The target is a DUF2513 domain-containing protein.

Target sequence: MKFNPEIARDILLDIEELHQHPESFVFSTSEKFNRAKKYDIDSISYHCDKLAEAGYIKWEPQYASDVLYIGFIGGITYDGHQFLETVRSEKIWRETKARTKKLGVVTINILSQIASNIISEMINGPK

Starting minibinder sequence: MIFRFSDGKEYTAEQLKEMVREGARRAGYSREEAERLAESLDLAEAYALAYMYYRWDDPGFRRQFKRIVAERIAQ

In silico complex, binder last:
């Protein structure tokens, strides 16, 4: 399954709104999400895996017969919040997607690097 | 059907429901209330509560277990 930056961003925005510290956001279907409910559960599970591997969310998937049955999201991490703030802006997000589309290959690490570069350019300017 | 927690431990549906009954009793509910609770749950609900009980040493999971059980028993 290909990584989709829109799904990852939608999941993070939803967790920020739905998660109530110190409890977990718990789901068994996509319907528990707001933005992400339009995606199938396999896509949500895959992107939660990738967000957790990147260190952006606390993720504890529970299985039945080797298929995801219940997802537990313990919240967004410090690094996850920093990433979310870089991609929350529609201006930065649009430019991030445009640059990643030109590359033809997207990982969370590349996405994060591109978003950070855009912010650096805005701060330091073209001059 | 075998349910597998994220740490690799495996349970049957009846074992999950027993964990929910044990958790409800540990939270101060009667045996009768715990039985009624467990019978009222679908498998996903029982699985989620059983995992929260499994993680009882974590204050967040313990708090969440108690809140959900209190709400469900009040229904």
């Amino acid at each position: 399954m290909k990584f989709n930056p829109e799904i990852a961003r939608d999941i993070l925005l939803d967790i920020e709104e739905l998660h109530q510290h110190p409890e977990s956001f718990v789901f068994s279907t996509s319907e528990k999400f707001n933005r992400a409910k339009k995606y199938d559960i396999d896509s949500i599970s895959y992107h939660c895996d990738k967000l957790a591997e990147a260190g952006y969310i606390k993720w504890e998937p529970q299985y039945a017969s080797d298929v995801l049955y219940i997802g537990f999201i313990g919240g967004i991490t410090y690094d996850g919040h920093q990433f979310l703030e870089t991609v929350r802006s529609e201006k930065i997000w649009r430019e991030t997607k445009a640059r990643t589309k030109k590359l033809g290959v997207v990982t969370i690490n590349i996405l994060s690097q591109i978003a950070s570069n855009i912010i650096s350019e805005m701060i330091n300017g073209p001059k | 059907m075998i349910f597998r927690f994220s740490d690799g431990k495996e349970y049957t549906a009846e074992q999950l429901k027993e964990m929910v009954r044990e958790g409800a009793r540990r939270a101060g509910y009667s045996r009768e209330e715990a039985e009624r609770l467990a019978e009222s749950l679908d498998l996903a609900e029982a699985y989620a509560l059983a995992y929260m009980y499994y993680r009882w040493d974590d204050p967040g999971f313990r708090r969440q277990f108690k809140r959900i059980v209190a709400e469900r028993i009040a229904q």

Every structure and every effect on binding described here comes from computation rather than experiment.

## Variant 1: L43D

The substitution L43D, in helix 3 of the binder, is predicted to impair binding. Leucine and aspartate alike only graze target Y69, so the contacts do not explain the loss. The starting design remains the parent sequence, on which the next variant is built.

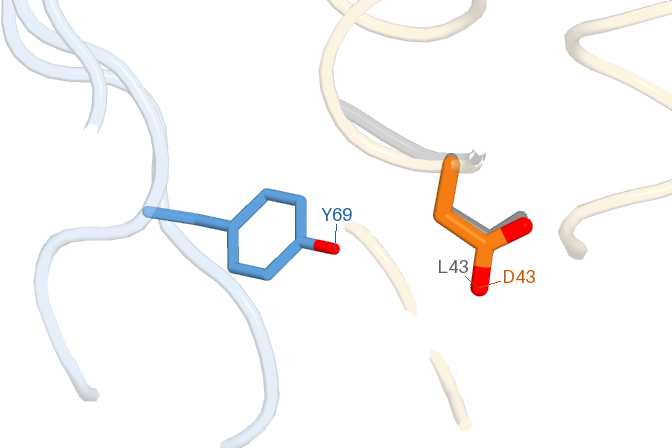
L43D beside target Y69, with the old side chain in gray, the new one in orange and the target's residues in blue. Here and below, any dashes link polar atoms that lie close in one sampled model; a bond that most other predictions lack is treated as absent in the text.

## Variant 2: R4D

With R4D in strand 1, the binder is predicted to bind far more weakly. Arginine pairs its backbone with that of target Y63, rests against the same residue and forms a salt bridge with target D66. Aspartate keeps none of these interactions, and binder Y47 also loses its packing against target Y63. Reversing the charge near an acidic residue probably unsettles the strand pairing.

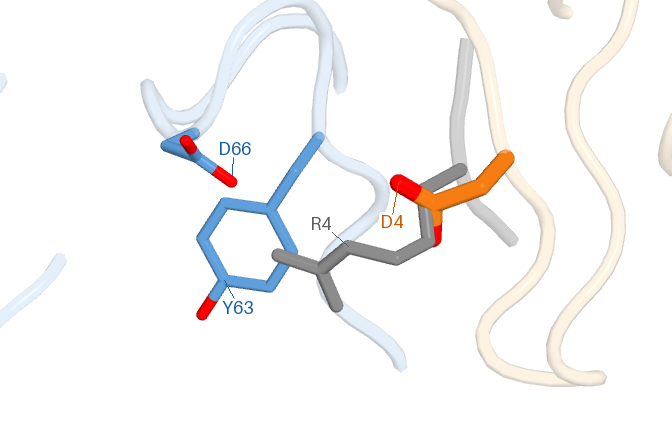
R4D with target Y63 and D66.

## Variant 3: F3L

F3L, also in strand 1, is predicted to weaken binding. Phenylalanine lies against target A64 and Y69, whereas leucine reaches only Y69. The hydrogen bonds from binder I2 to target S65 and from binder Y47 to target Y63 disappear, as does the salt bridge of binder R4. The ring may help position the surrounding strand.

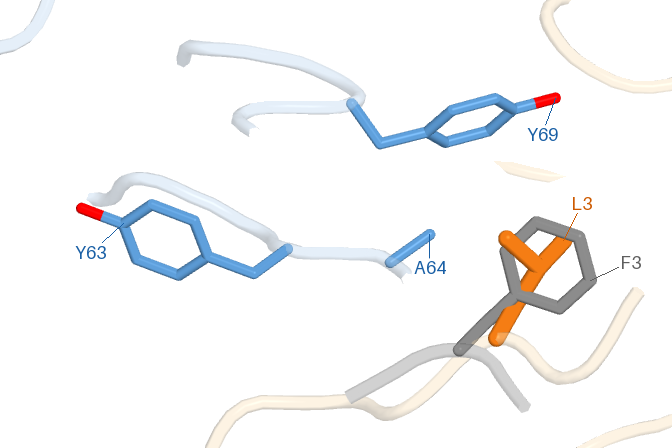
F3L with target Y63, A64 and Y69.

## Variant 4: L43P

The helix 3 variant L43P is predicted to bind more weakly. Proline, like leucine, makes only glancing contact with target Y69. Binder A44 gains a backbone hydrogen bond to that tyrosine, but binder Y47 stops packing against target Y63. Proline restricts the backbone and may shift how the helix sits.

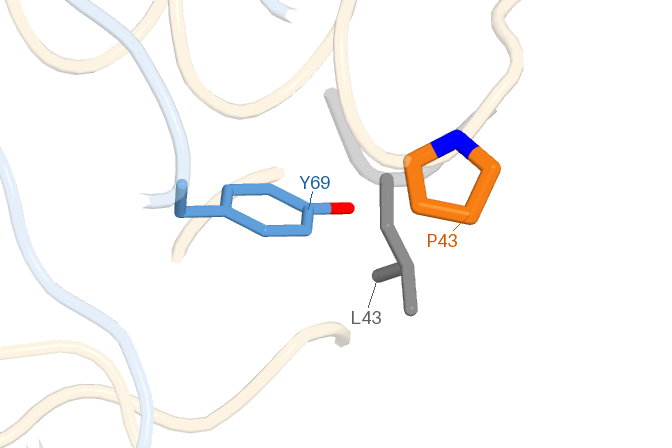
L43P beside target Y69.

## Variant 5: F61K

In helix 4, F61K is predicted to improve binding. Phenylalanine sits against target E60 and F72. Lysine keeps the F72 contact and forms a salt bridge with E60, while binder A48 also settles against F72. Lysine seems to suit this mixed site because its hydrocarbon stem can lie along a ring while its charged tip meets a carboxylate. This variant becomes the parent sequence.

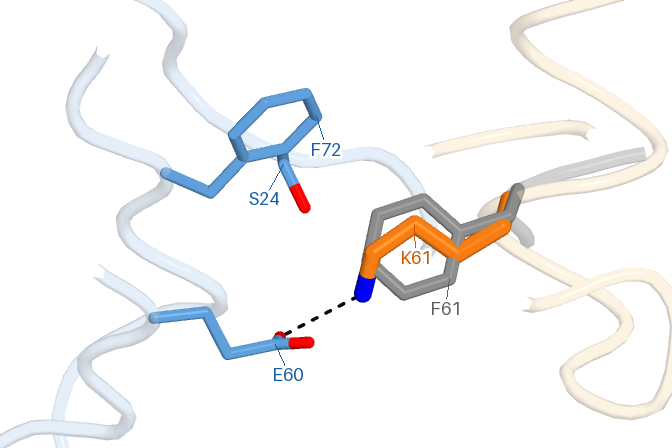
F61K with target S24, E60 and F72.

## Variant 6: L43A

Shortening a helix 3 side chain with L43A is predicted to impair binding. Contact with target Y69 is marginal before and after. Elsewhere, binder A44 gains packing against Y69, and binder S6 loses its backbone pairing with target P61, so the cost may be indirect. Leucine stays.

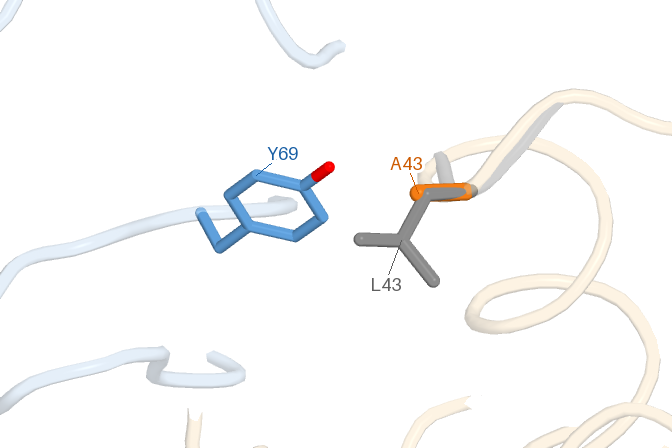
L43A beside target Y69.

## Variant 7: Y51D

Y51D, in helix 3, is predicted to impair binding severely. Tyrosine hydrogen-bonds to target E60 and fits against target E60, Q62 and F72. The variant cannot be placed reliably on the target, so its contacts are unknown. A plausible cause is the exchange of a broad ring for a small negative group near E60.

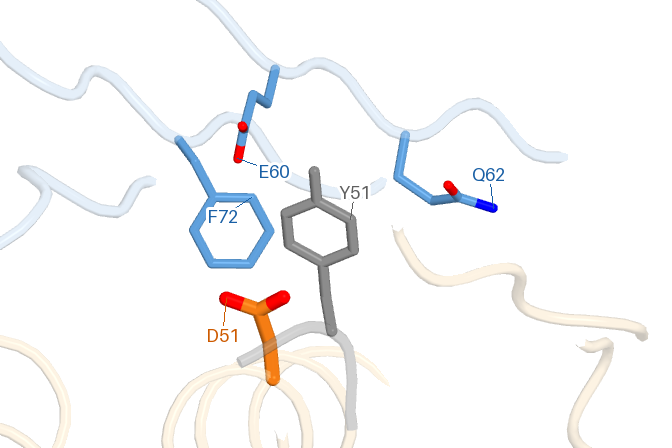
Y51D with target E60, Q62 and F72.

## Variant 8: F5Q

A binder carrying F5Q in strand 1 is predicted to bind much more weakly. Phenylalanine only brushes target P61, Q62 and Y63, and glutamine only Q62. However, binder R4 loses its packing against target Y63, and binder S6 loses its packing against target E60 and its backbone bond with P61. New contacts from binder A44 and Y47 do not compensate. The phenyl ring may support the strand, which would make it important despite so little direct contact.

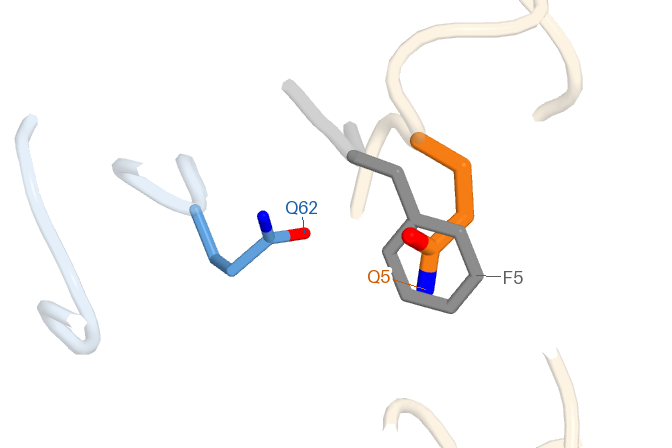
F5Q beside target Q62.

## Variant 9: K61Y

K61Y returns a ring to this helix 4 position and is predicted to weaken binding greatly. Tyrosine lies against target E60 and F72 and hydrogen-bonds to target S24 and E60, but the salt bridge is gone. Binder R4 and S6 also lose contacts. Since both phenylalanine and tyrosine fare worse than lysine, a flexible, positive side chain appears to suit the site better than an aromatic one.

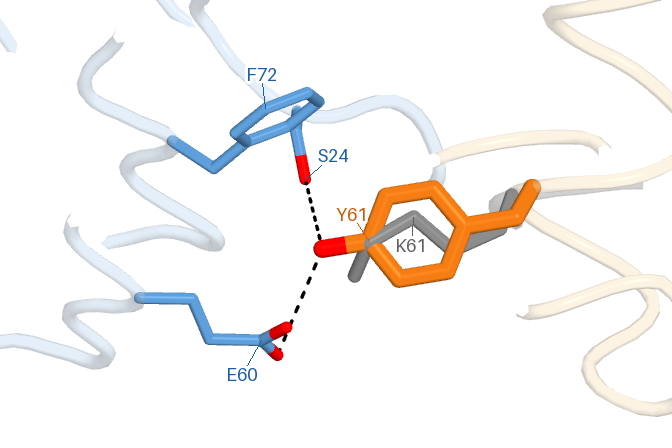
K61Y with target S24, E60 and F72.

## Variant 10: Q64T

The helix 4 variant Q64T is predicted to bind far more weakly. Threonine preserves glutamine's hydrogen bond to the backbone of target S24 but no longer rests against target E23, perhaps because it is shorter. Farther away, binder R4 loses its hold on target Y63 and D66, which suggests a wider shift in how the binder sits.

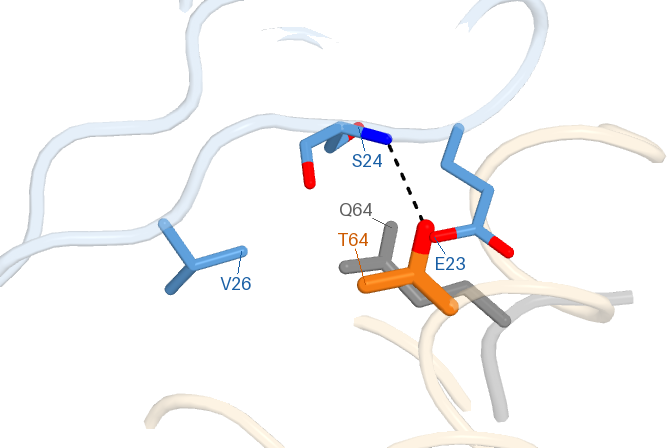
Q64T with target E23, S24 and V26.

## Variant 11: S6L

In the loop after strand 1, S6L is predicted to impair binding sharply. Both residues contact target E60 and P61, but only with serine does the backbone hydrogen-bond to target P61 and Q62. Binder R4, A48 and Y51 lose packing too. The bulkier leucine probably keeps the loop backbone from approaching its partners.

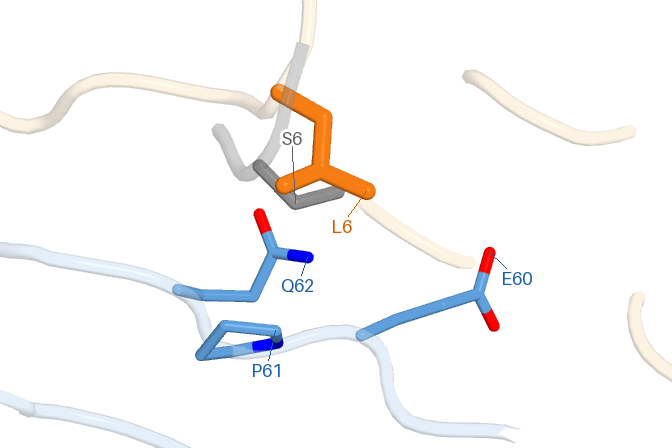
S6L with target E60, P61 and Q62.

## Variant 12: Q64E

Q64E, in helix 4, yields a variant predicted to bind much more weakly. Glutamate retains the contact with target E23 and the hydrogen bond to the backbone of target S24, and adds packing against S24. It also brings a negative charge close to E23, and binder A48 parts from target F72. Repulsion is the likely cause, since the side chain's shape hardly changes.

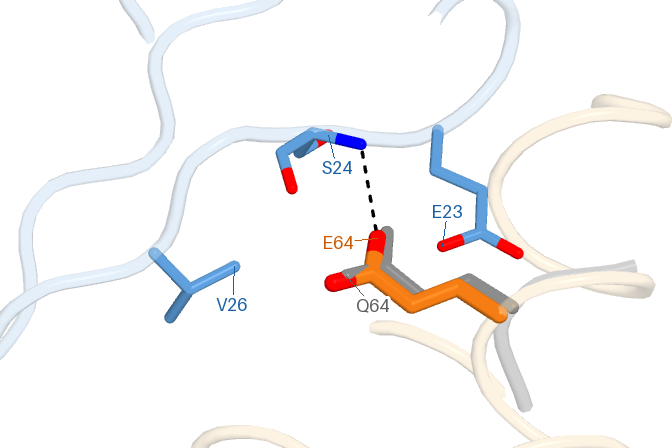
Q64E with target E23, S24 and V26.

## Variant 13: Y47M

With Y47M in helix 3, the binder is predicted to bind more tightly. Methionine keeps tyrosine's contacts with target Q62, Y69 and I70, while giving up the packing and hydrogen bond with target Y63. In return, binder F5 comes to rest against Q62, and binder A44 gains packing and a backbone hydrogen bond with Y69. A slimmer, flexible side chain may let its neighbors settle closer. Y47M joins F61K in the parent sequence.

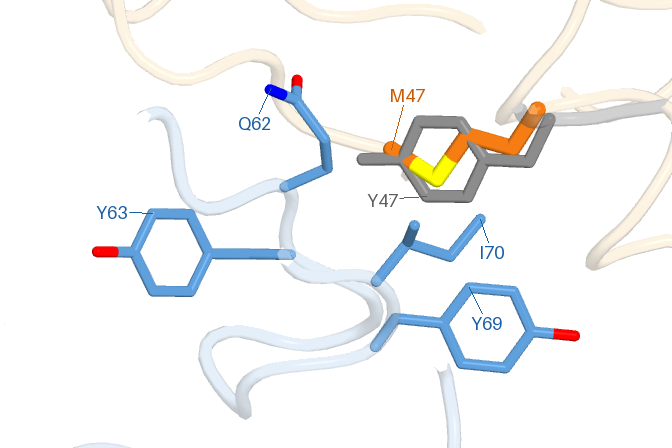
Y47M with target Q62, Y63, Y69 and I70.

## Variant 14: F5Y

Adding a hydroxyl in strand 1 through F5Y is predicted to impair binding. Either ring lies against target Q62, but binder A44 loses its backbone hydrogen bond to target Y69. The hydroxyl finds no hydrogen-bonding partner on the target and may disturb the fit, so phenylalanine remains.

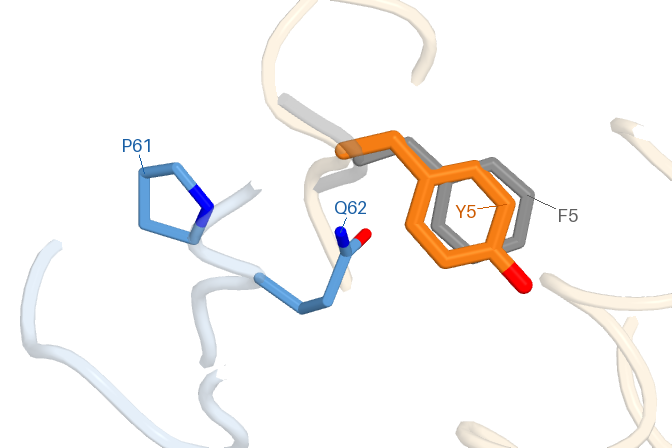
F5Y with target P61 and Q62.

## Variant 15: Y51W

Y51W, in helix 3, leaves predicted binding essentially unchanged. Tryptophan reproduces tyrosine's hydrogen bond to target E60 and its packing against target E60, Q62 and F72, although binder F5 slips from Q62. Either aromatic hydrogen-bond donor seems to serve. The parent sequence keeps tyrosine.

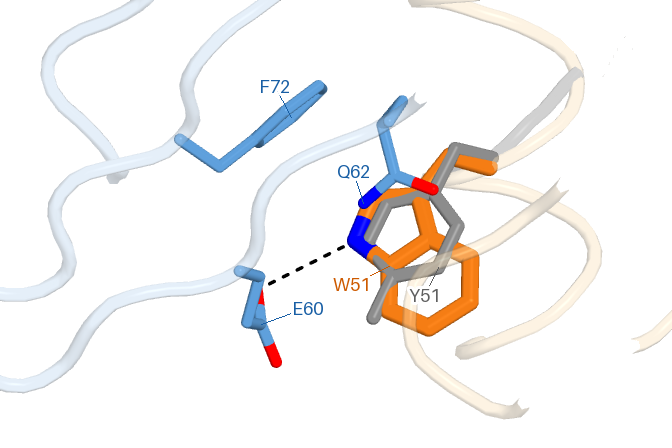
Y51W with target E60, Q62 and F72.

## Variant 16: M47F

The helix 3 variant M47F is predicted to bind more weakly. Phenylalanine adds target Y63 to methionine's contacts, but binder F5 loses its packing against target Q62 and binder A44 its hydrogen bond to target Y69. Both interactions arrived with methionine, supporting the inference that a rigid ring here hinders its neighbors.

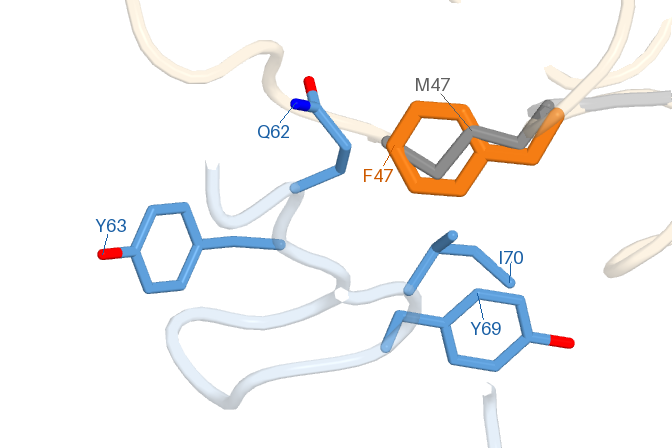
M47F with target Q62, Y63, Y69 and I70.

## Variant 17: L43N

L43N, in helix 3, is predicted to have little effect on binding. In the current parent sequence leucine packs against target Y69, and asparagine does likewise, while binder F5 loses its packing against target Q62. A hydrophobic side chain thus appears unnecessary here, at least in this background. The substitution is not carried forward.

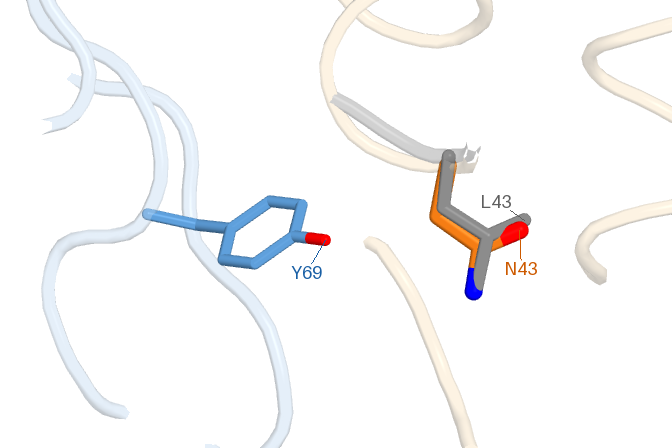
L43N beside target Y69.

## Variant 18: A44I

With A44I in helix 3, the binder is predicted to bind about as tightly as before. Alanine contacts target Y69 and hydrogen-bonds to it through the backbone. Isoleucine spreads across target S28, Y69 and I70 but lacks that bond, so gain and loss may cancel. Alanine is retained.

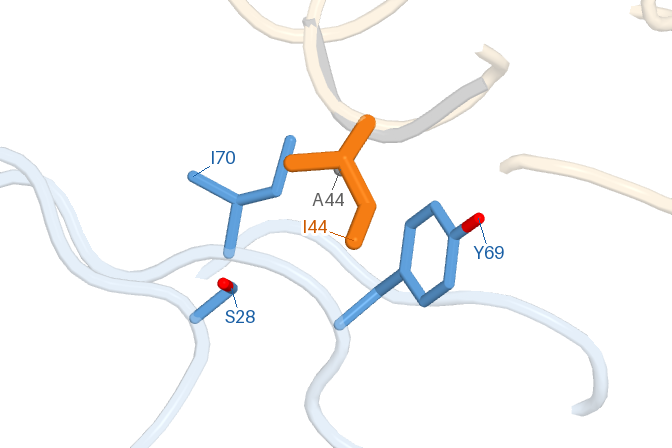
A44I with target S28, Y69 and I70.

## The final design and the target's preferences

The best design is variant 13, F61K/Y47M. Its interface is modelled with confidence, and it is predicted to bind far more tightly than the starting design.

Final sequence: MIFRFSDGKEYTAEQLKEMVREGARRAGYSREEAERLAESLDLAEAMALAYMYYRWDDPGKRRQFKRIVAERIAQ

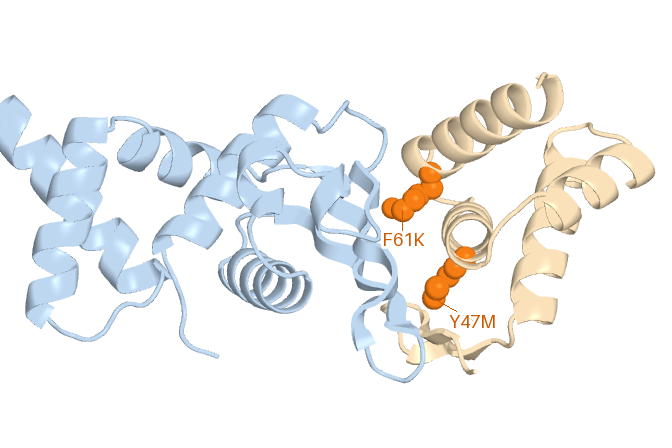
The final complex, with the target in pale blue, the binder in pale orange and the side chains of binder M47 and K61 as orange spheres.

The predictions favor a binder whose first strand and flanking loops pair with the target's backbone, through binder I2, R4 and S6 against target S65, Y63 and P61. This segment does best with phenylalanine at positions 3 and 5, arginine at 4 facing target D66, and a small serine at 6.

Helix 3 covers target Q62, Y69, I70 and F72. Here the predictions prefer flexible methionine to a ring at binder position 47, and an aromatic hydrogen-bond donor, tyrosine or tryptophan, at 51. Position 44 accepts alanine or isoleucine. Position 43 accepts leucine or asparagine, whereas aspartate, proline and alanine are disfavored in the backgrounds tried.

The target's acidic residues are best met by positive or neutral polar side chains: binder R55 and K61 at target E60, and binder R63, Q64 and R67 at target E23. The predictions argue against negative charge at binder positions 4, 51 and 64, a short threonine at 64 and a ring at 61, and more generally against added contacts that cost neighboring residues their own.